# Designing a minibinder against a nuclease

The target was a nuclease.

Target sequence: MDRKRELKQLYKEMKFDTGVFIIKNDITKKIYLGKSNDIKSKFNSLKFQLGAGSCMIKELNNEWKKYGEKAFTFEVLELIKHDDNKTEKDYLEELDILEMVWLEKLKEDNTYEIYSI

Starting binder: SREEIRELARGIIRRLDDEALAEMREELRRRGLAVSPDAPWPELAEIVARRPEEEAVEILEEFLPLAQ

All structures and binding outcomes described here came from computation, not from experiment.

## The binder's first helix and its neighbors

Trial 1 made the replacement G11→W in the binder's first helix, where glycine had only grazed target Y11. Compared with the starting design, the computed outcome was negative for binding. The tryptophan lay against target K8 and Y11, with a backbone hydrogen bond to the latter, so the contacts did not explain the decline.

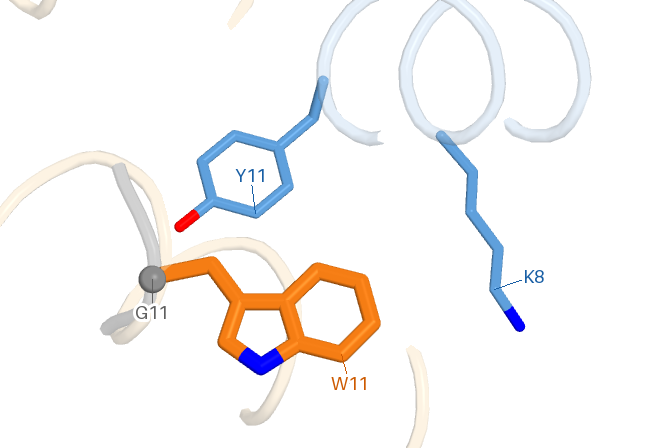
G11→W beside target K8 and Y11, with the old side chain gray, the new one orange and target residues blue. Here and below, any dashes link polar atoms that lie close in one sampled model; the description keeps to bonds found in a majority of the models.

Trial 2 combined I5→V and E58→D. The isoleucine had rested on target K4, and the glutamate had scarcely reached target R3. When the pair was modeled, the complex was essentially unaffected, and the starting design remained the incumbent, or best so far. Valine drew away from K4 while aspartate formed a salt bridge with R3, changes that may have canceled out.

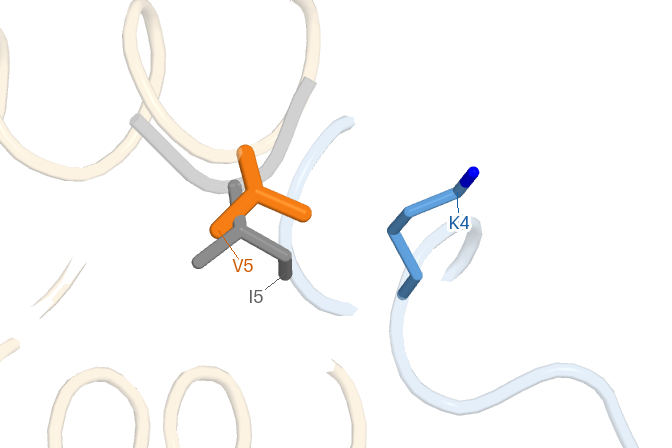
I5→V beside target K4.

Trial 3 paired R14→G with E61→R. Binder R14 had hydrogen-bonded to target S41 and, through the backbone, N44; E61 had formed a salt bridge with target R3. The variant was predicted to perform worse than the incumbent. Glycine kept only the backbone bond, the new arginine reached target L10 and E13, and the binder shifted, breaking its E4 salt bridges to target K4 and K8. Glycine's flexibility or the charge reversal could have caused the shift.

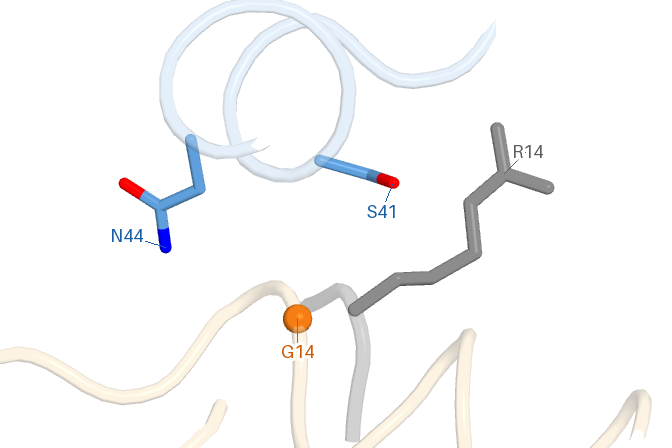
R14→G beside target S41 and N44.

Trial 4 placed S1→Y and A67→F near the binder's ends, where serine had brushed target K4, and alanine target M14 and K40. The pair hurt predicted binding. The variant could not be reliably positioned on the target, leaving the cause unknown.

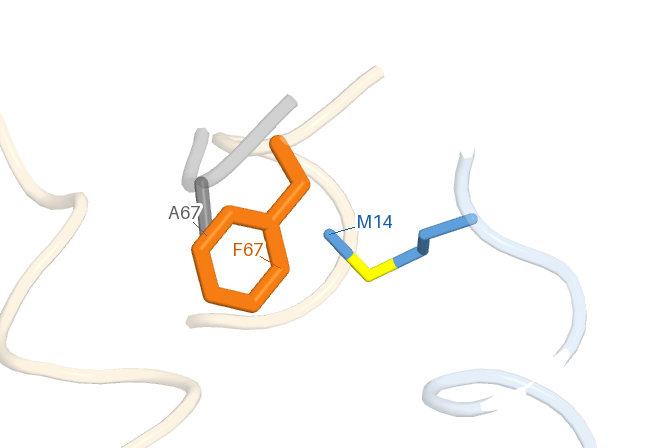
A67→F beside target M14.

Trial 5 introduced L8→Y and R15→F. The leucine had lain against target L7 and K8, while the arginine had contacted target M14, F16 and K40 and paired with the charge of D38. The computed effect on binding was strongly negative, and no dependable bound arrangement emerged. Crowding at position 8 or the loss of a polar partner for D38 may have contributed.

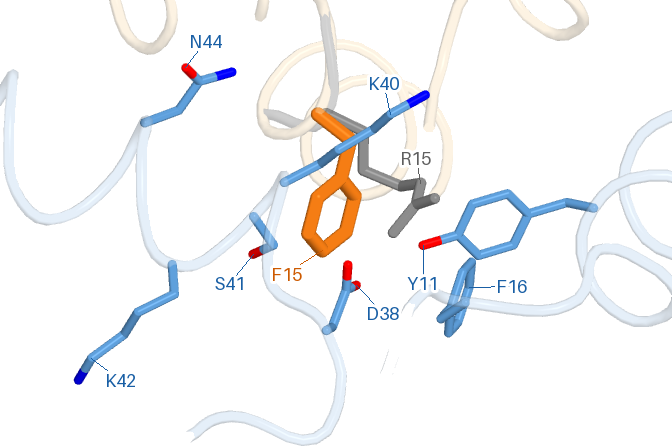
R15→F, overlaid on the earlier design's pose, with target Y11, F16, D38, K40, S41, K42 and N44.

Trial 6 joined R15→F to G11→Y, replacing the same arginine and the glycine near target Y11. When these were modeled, the complex was greatly destabilized and its geometry uncertain. Phenylalanine, which cannot hydrogen-bond to target D38, was a plausible culprit, although it was not tested alone.

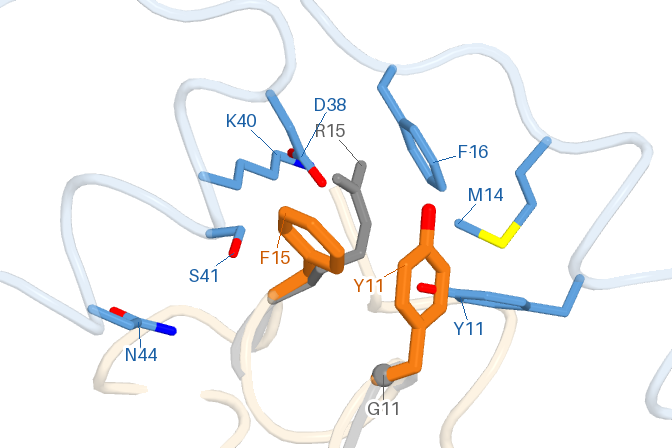
R15→F and G11→Y, overlaid on the earlier design's pose, with target Y11, M14, F16, D38, K40, S41 and N44.

## Along the binder's fourth helix and tail

Trial 7 combined P42→F and Q68→Y. The proline had sat against target F48; the glutamine had touched target M14 and made a backbone hydrogen bond to K40. The variant was predicted to fall short of the incumbent. Both aromatic residues kept the same partners, so the contacts offered no clear reason.

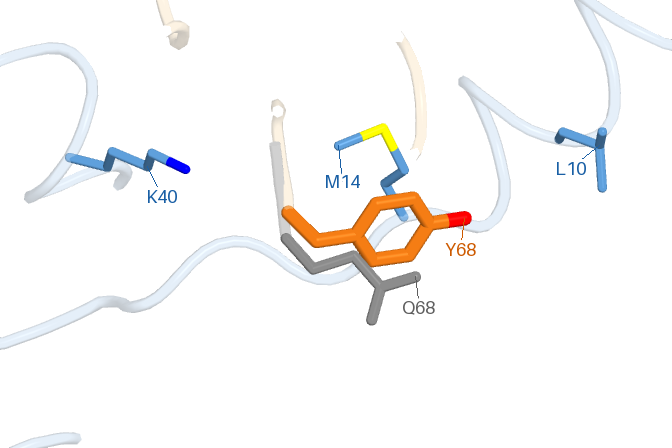
Q68→Y beside target L10, M14 and K40.

Trial 8 made R14→Q and L64→F. The arginine had engaged target S41 and N44, and the leucine target L10 and M14. Together the replacements helped predicted binding, and both entered the incumbent. Glutamine preserved the arginine's contacts, while phenylalanine spread across target L7, L10, Y11 and M14. The broader ring probably covered this hydrophobic patch better, though this trial could not apportion credit.

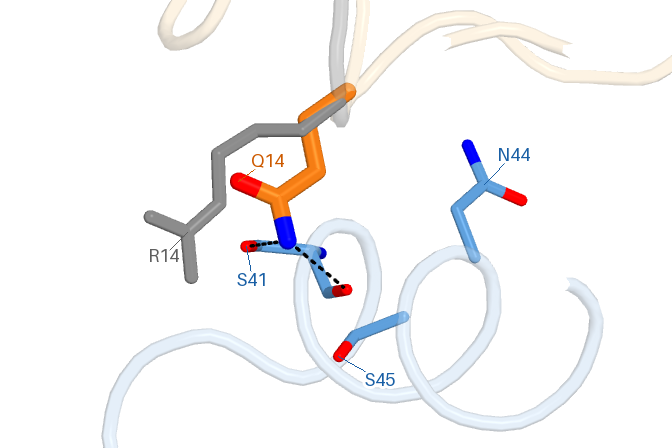
R14→Q beside target S41, N44 and S45.

Trial 9 tested E53→R with F64→Y. The glutamate had formed a salt bridge with target K4, and the phenylalanine had covered the hydrophobic patch. Relative to the incumbent, the computed outcome was sharply negative for binding, with no trustworthy placement. Arginine may have repelled K4, or the tyrosine hydroxyl may have been costly to bury.

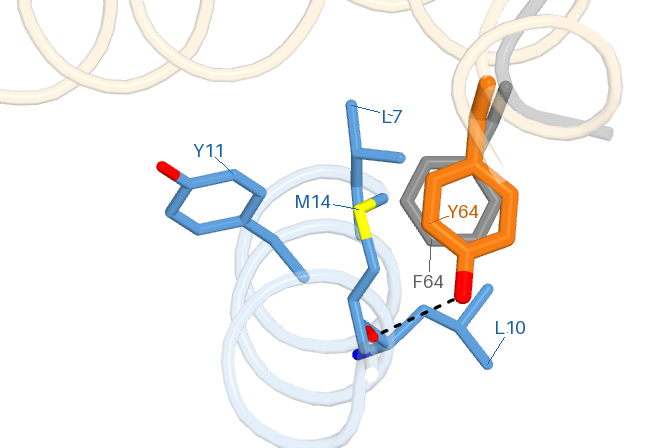
F64→Y beside target L7, L10, Y11 and M14.

Trial 10 brought Q14→K and E61→T. The glutamine had bonded to target S41 and N44; the glutamate had touched target L7 and made a salt bridge with R3. When the pair was modeled, the complex was stabilized, and both replacements were carried forward. Lysine retained the glutamine's contacts and reached target S45, whereas threonine merely skimmed L7. The R3 salt bridge thus appeared dispensable, but either replacement could have supplied the gain.

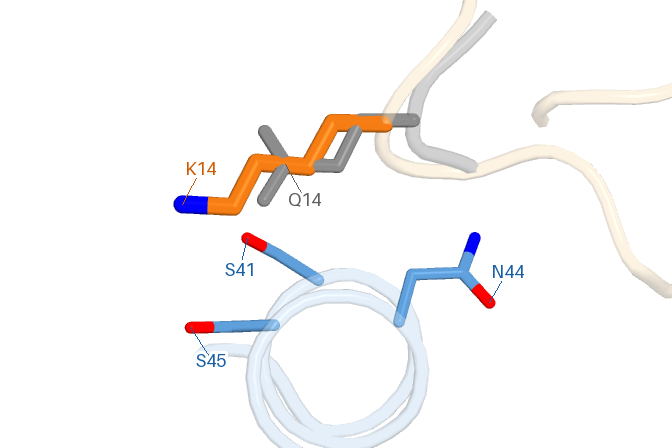
Q14→K beside target S41, N44 and S45.

## Around target D38

Trial 11 combined E4→Y and R15→E. Binder E4 had formed salt bridges with target K4 and K8, and binder R15 with target D38. The variant was predicted to perform far worse than the incumbent. Tyrosine only leaned on K8, and the new glutamate touched target F16 and S41, close to the negative D38. Lost charge pairing and new repulsion were likely causes.

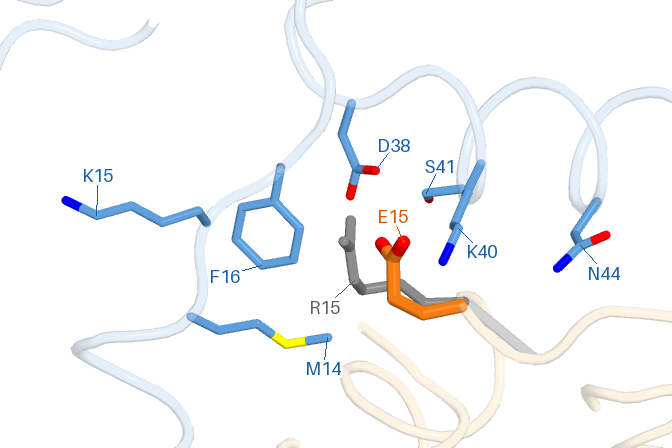
R15→E among target M14, K15, F16, D38, K40, S41 and N44.

Trial 12 made R15→H alone. Besides pairing with target D38 and touching M14 and F16, the arginine had lain near the positive charge of target K40. The replacement helped computed binding and joined the incumbent. Histidine hydrogen-bonded to D38 and nestled against M14, F16 and S41, although binder K14 lost its S41 hydrogen bond and S45 contact. A compact, largely neutral ring probably satisfied D38 without repelling K40.

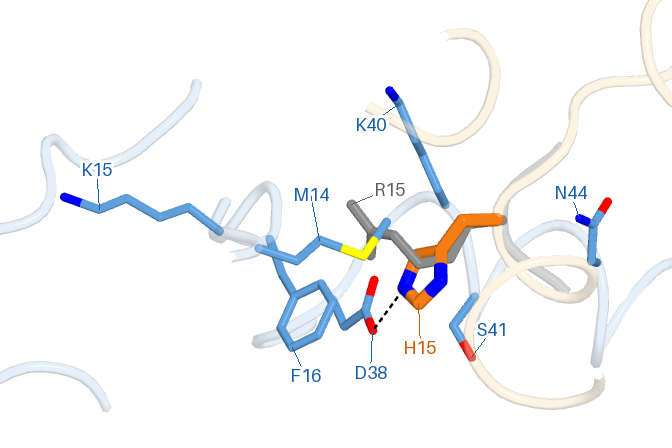
R15→H among target M14, K15, F16, D38, K40, S41 and N44.

## The target's helical faces

Trial 13 made the reversion F64→L, removing a ring that now rested on target L10, Y11 and M14. The computed outcome was negative for binding. Leucine reached L10 and M14 but not Y11, and binder I12 lost touch with target L7. This single replacement supported the inference that the ring's reach had contributed in trial 8.

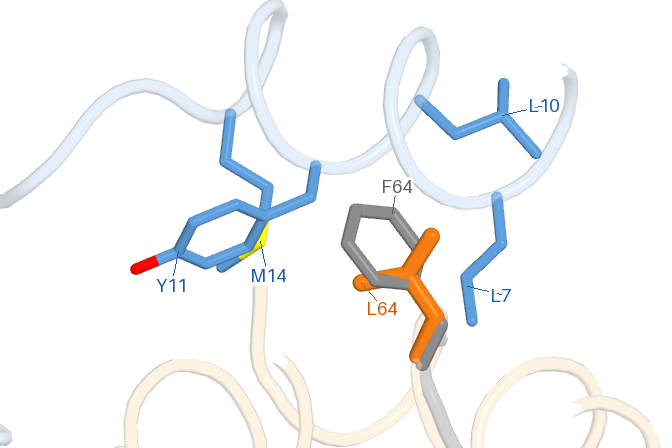
F64→L beside target L7, L10, Y11 and M14.

Trial 14 paired P42→S with E53→M. The proline had met target F48, and the glutamate had made a salt bridge with target K4. In the model, the complex was severely destabilized. Each new residue hardly reached its partner; binder I5 also left K4, and binder W41 lost its hydrogen bond to the backbone of target N44. The interface seemed to loosen at both sites.

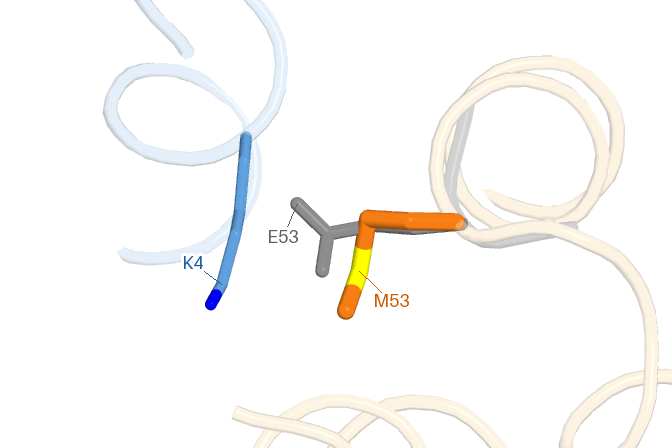
E53→M beside target K4.

Trial 15 introduced W41→K and F64→K. The tryptophan had lain against target N44 and bonded to its backbone, while the phenylalanine had covered target L10, Y11 and M14. The variant was predicted to perform far below the incumbent, and its position could not be settled. Exchanging aromatic surfaces for positive charges probably suited neither the hydrophobic patch nor its lysine-rich surroundings.

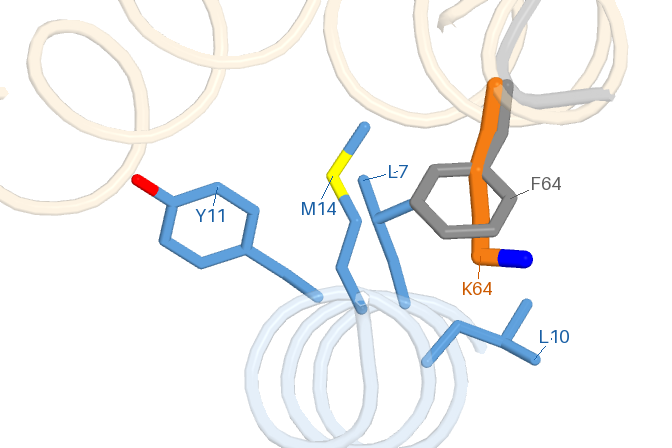
F64→K, overlaid on the earlier design's pose, with target L7, L10, Y11 and M14.

Trial 16 tested V57→E, where valine had pressed against target R3 and K4. The replacement badly hurt predicted binding. Glutamate touched the same residues but formed no salt bridge with either. The contacts did not explain so large a loss; perhaps the site needed nonpolar packing against the hydrocarbon stems of those basic side chains.

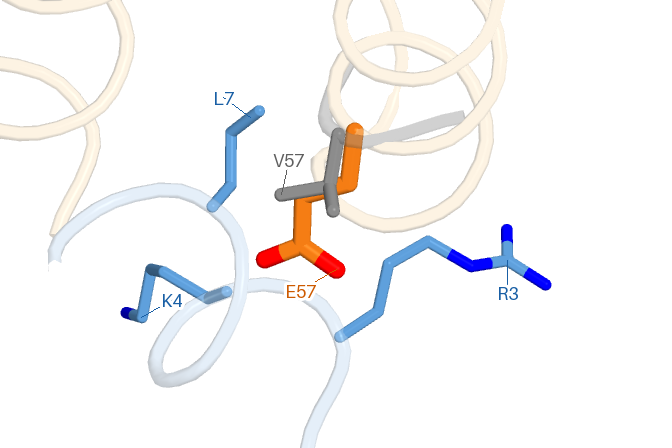
V57→E beside target R3, K4 and L7.

Trial 17 combined I12→F and K14→V. The isoleucine had touched target L7, and the lysine had met target S41, with a backbone bond to N44. The computed result was strongly negative for binding. Valine kept those contacts and the new phenylalanine added target Y11, but binder F64 lost Y11 and binder D18 lost a salt bridge to target K47. The rings may have competed for Y11, or the branched valine may have strained the helix.

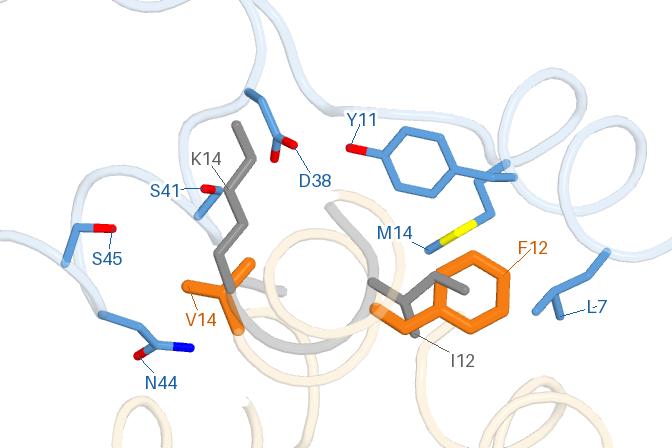
K14→V and I12→F among target L7, Y11, M14, D38, S41, N44 and S45.

## On either side of target M14

Trial 18 made K14→R and H15→R. The lysine had contacted target S41 and N44, and the histidine target M14, F16, D38 and S41. When the pair was modeled, the complex was greatly destabilized, even though both arginines formed salt bridges with D38. Trial 12 suggested that losing histidine was part of the cost, which charge pairing apparently could not repay.

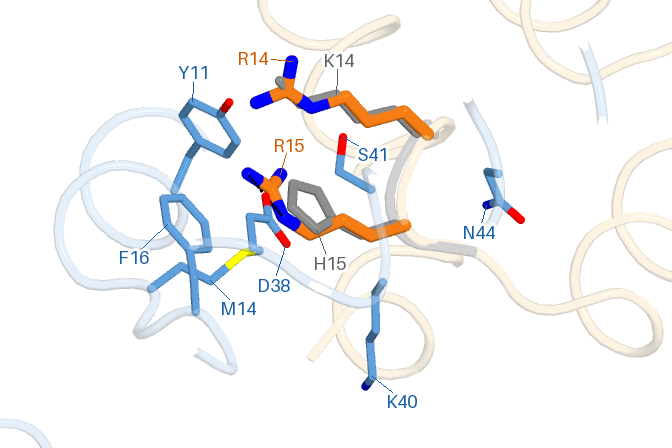
H15→R and K14→R among target Y11, M14, F16, D38, K40, S41 and N44.

Trial 19 made F64→K alone, replacing the ring against target L10, Y11 and M14. The variant was predicted to perform much worse than the incumbent. Lysine stretched along target L7, L10 and M14 but missed Y11, and binder H15 lost contact with M14. Placing a charge on this nonpolar surface likely explained why lysine cost more than leucine had.

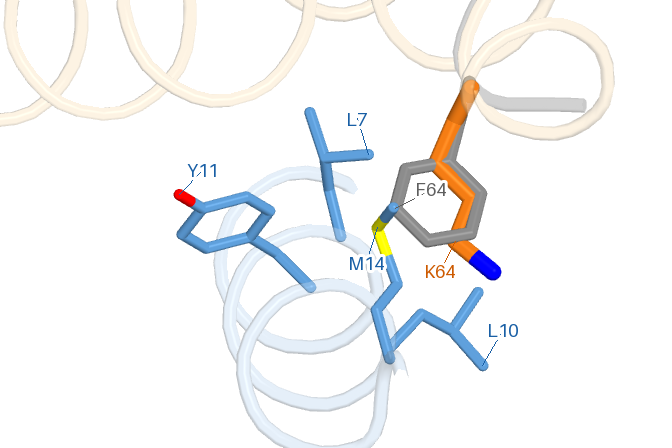
F64→K beside target L7, L10, Y11 and M14.

## The interface as a whole

The best design came from trial 12. It carried R14→K, R15→H, E61→T and L64→F, and was predicted to bind far better than the start, with a confidently modeled interface.

Final binder: SREEIRELARGIIKHLDDEALAEMREELRRRGLAVSPDAPWPELAEIVARRPEEEAVEILTEFFPLAQ

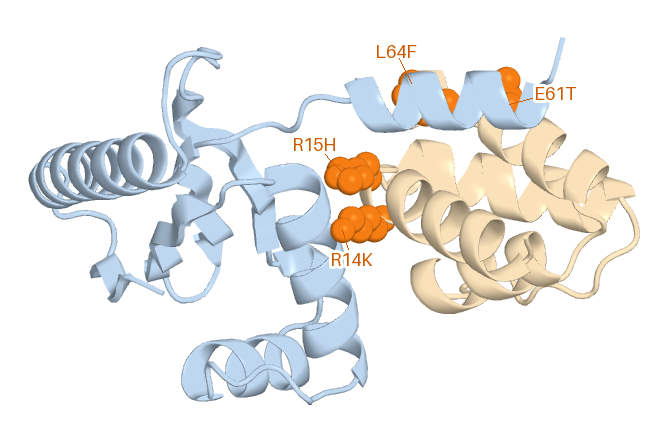
The final complex, with the target pale blue, the binder pale orange and side chains that differ from the start as orange spheres.

The predictions most clearly favored phenylalanine at binder position 64, against target L10, Y11 and M14; histidine at 15, hydrogen-bonded to target D38; and nonpolar valine over glutamate at 57. Paired replacements gave less direct support for a long polar side chain at 14, for glutamates at 4 and 53 facing the target's lysines, and for binder W41 and P42 against target N44 and F48. Position 61 did not appear to need a salt bridge.

The predictions disfavored lysine or the smaller leucine at 64 and tryptophan at 11. Variants containing phenylalanine or glutamate at 15, tyrosine at 64, or new aromatic rings at 8, 12 or the chain ends also fared poorly, though each included another replacement. Overall, the models favored a side chain matched to its local surface over one that simply added bulk or an opposite charge.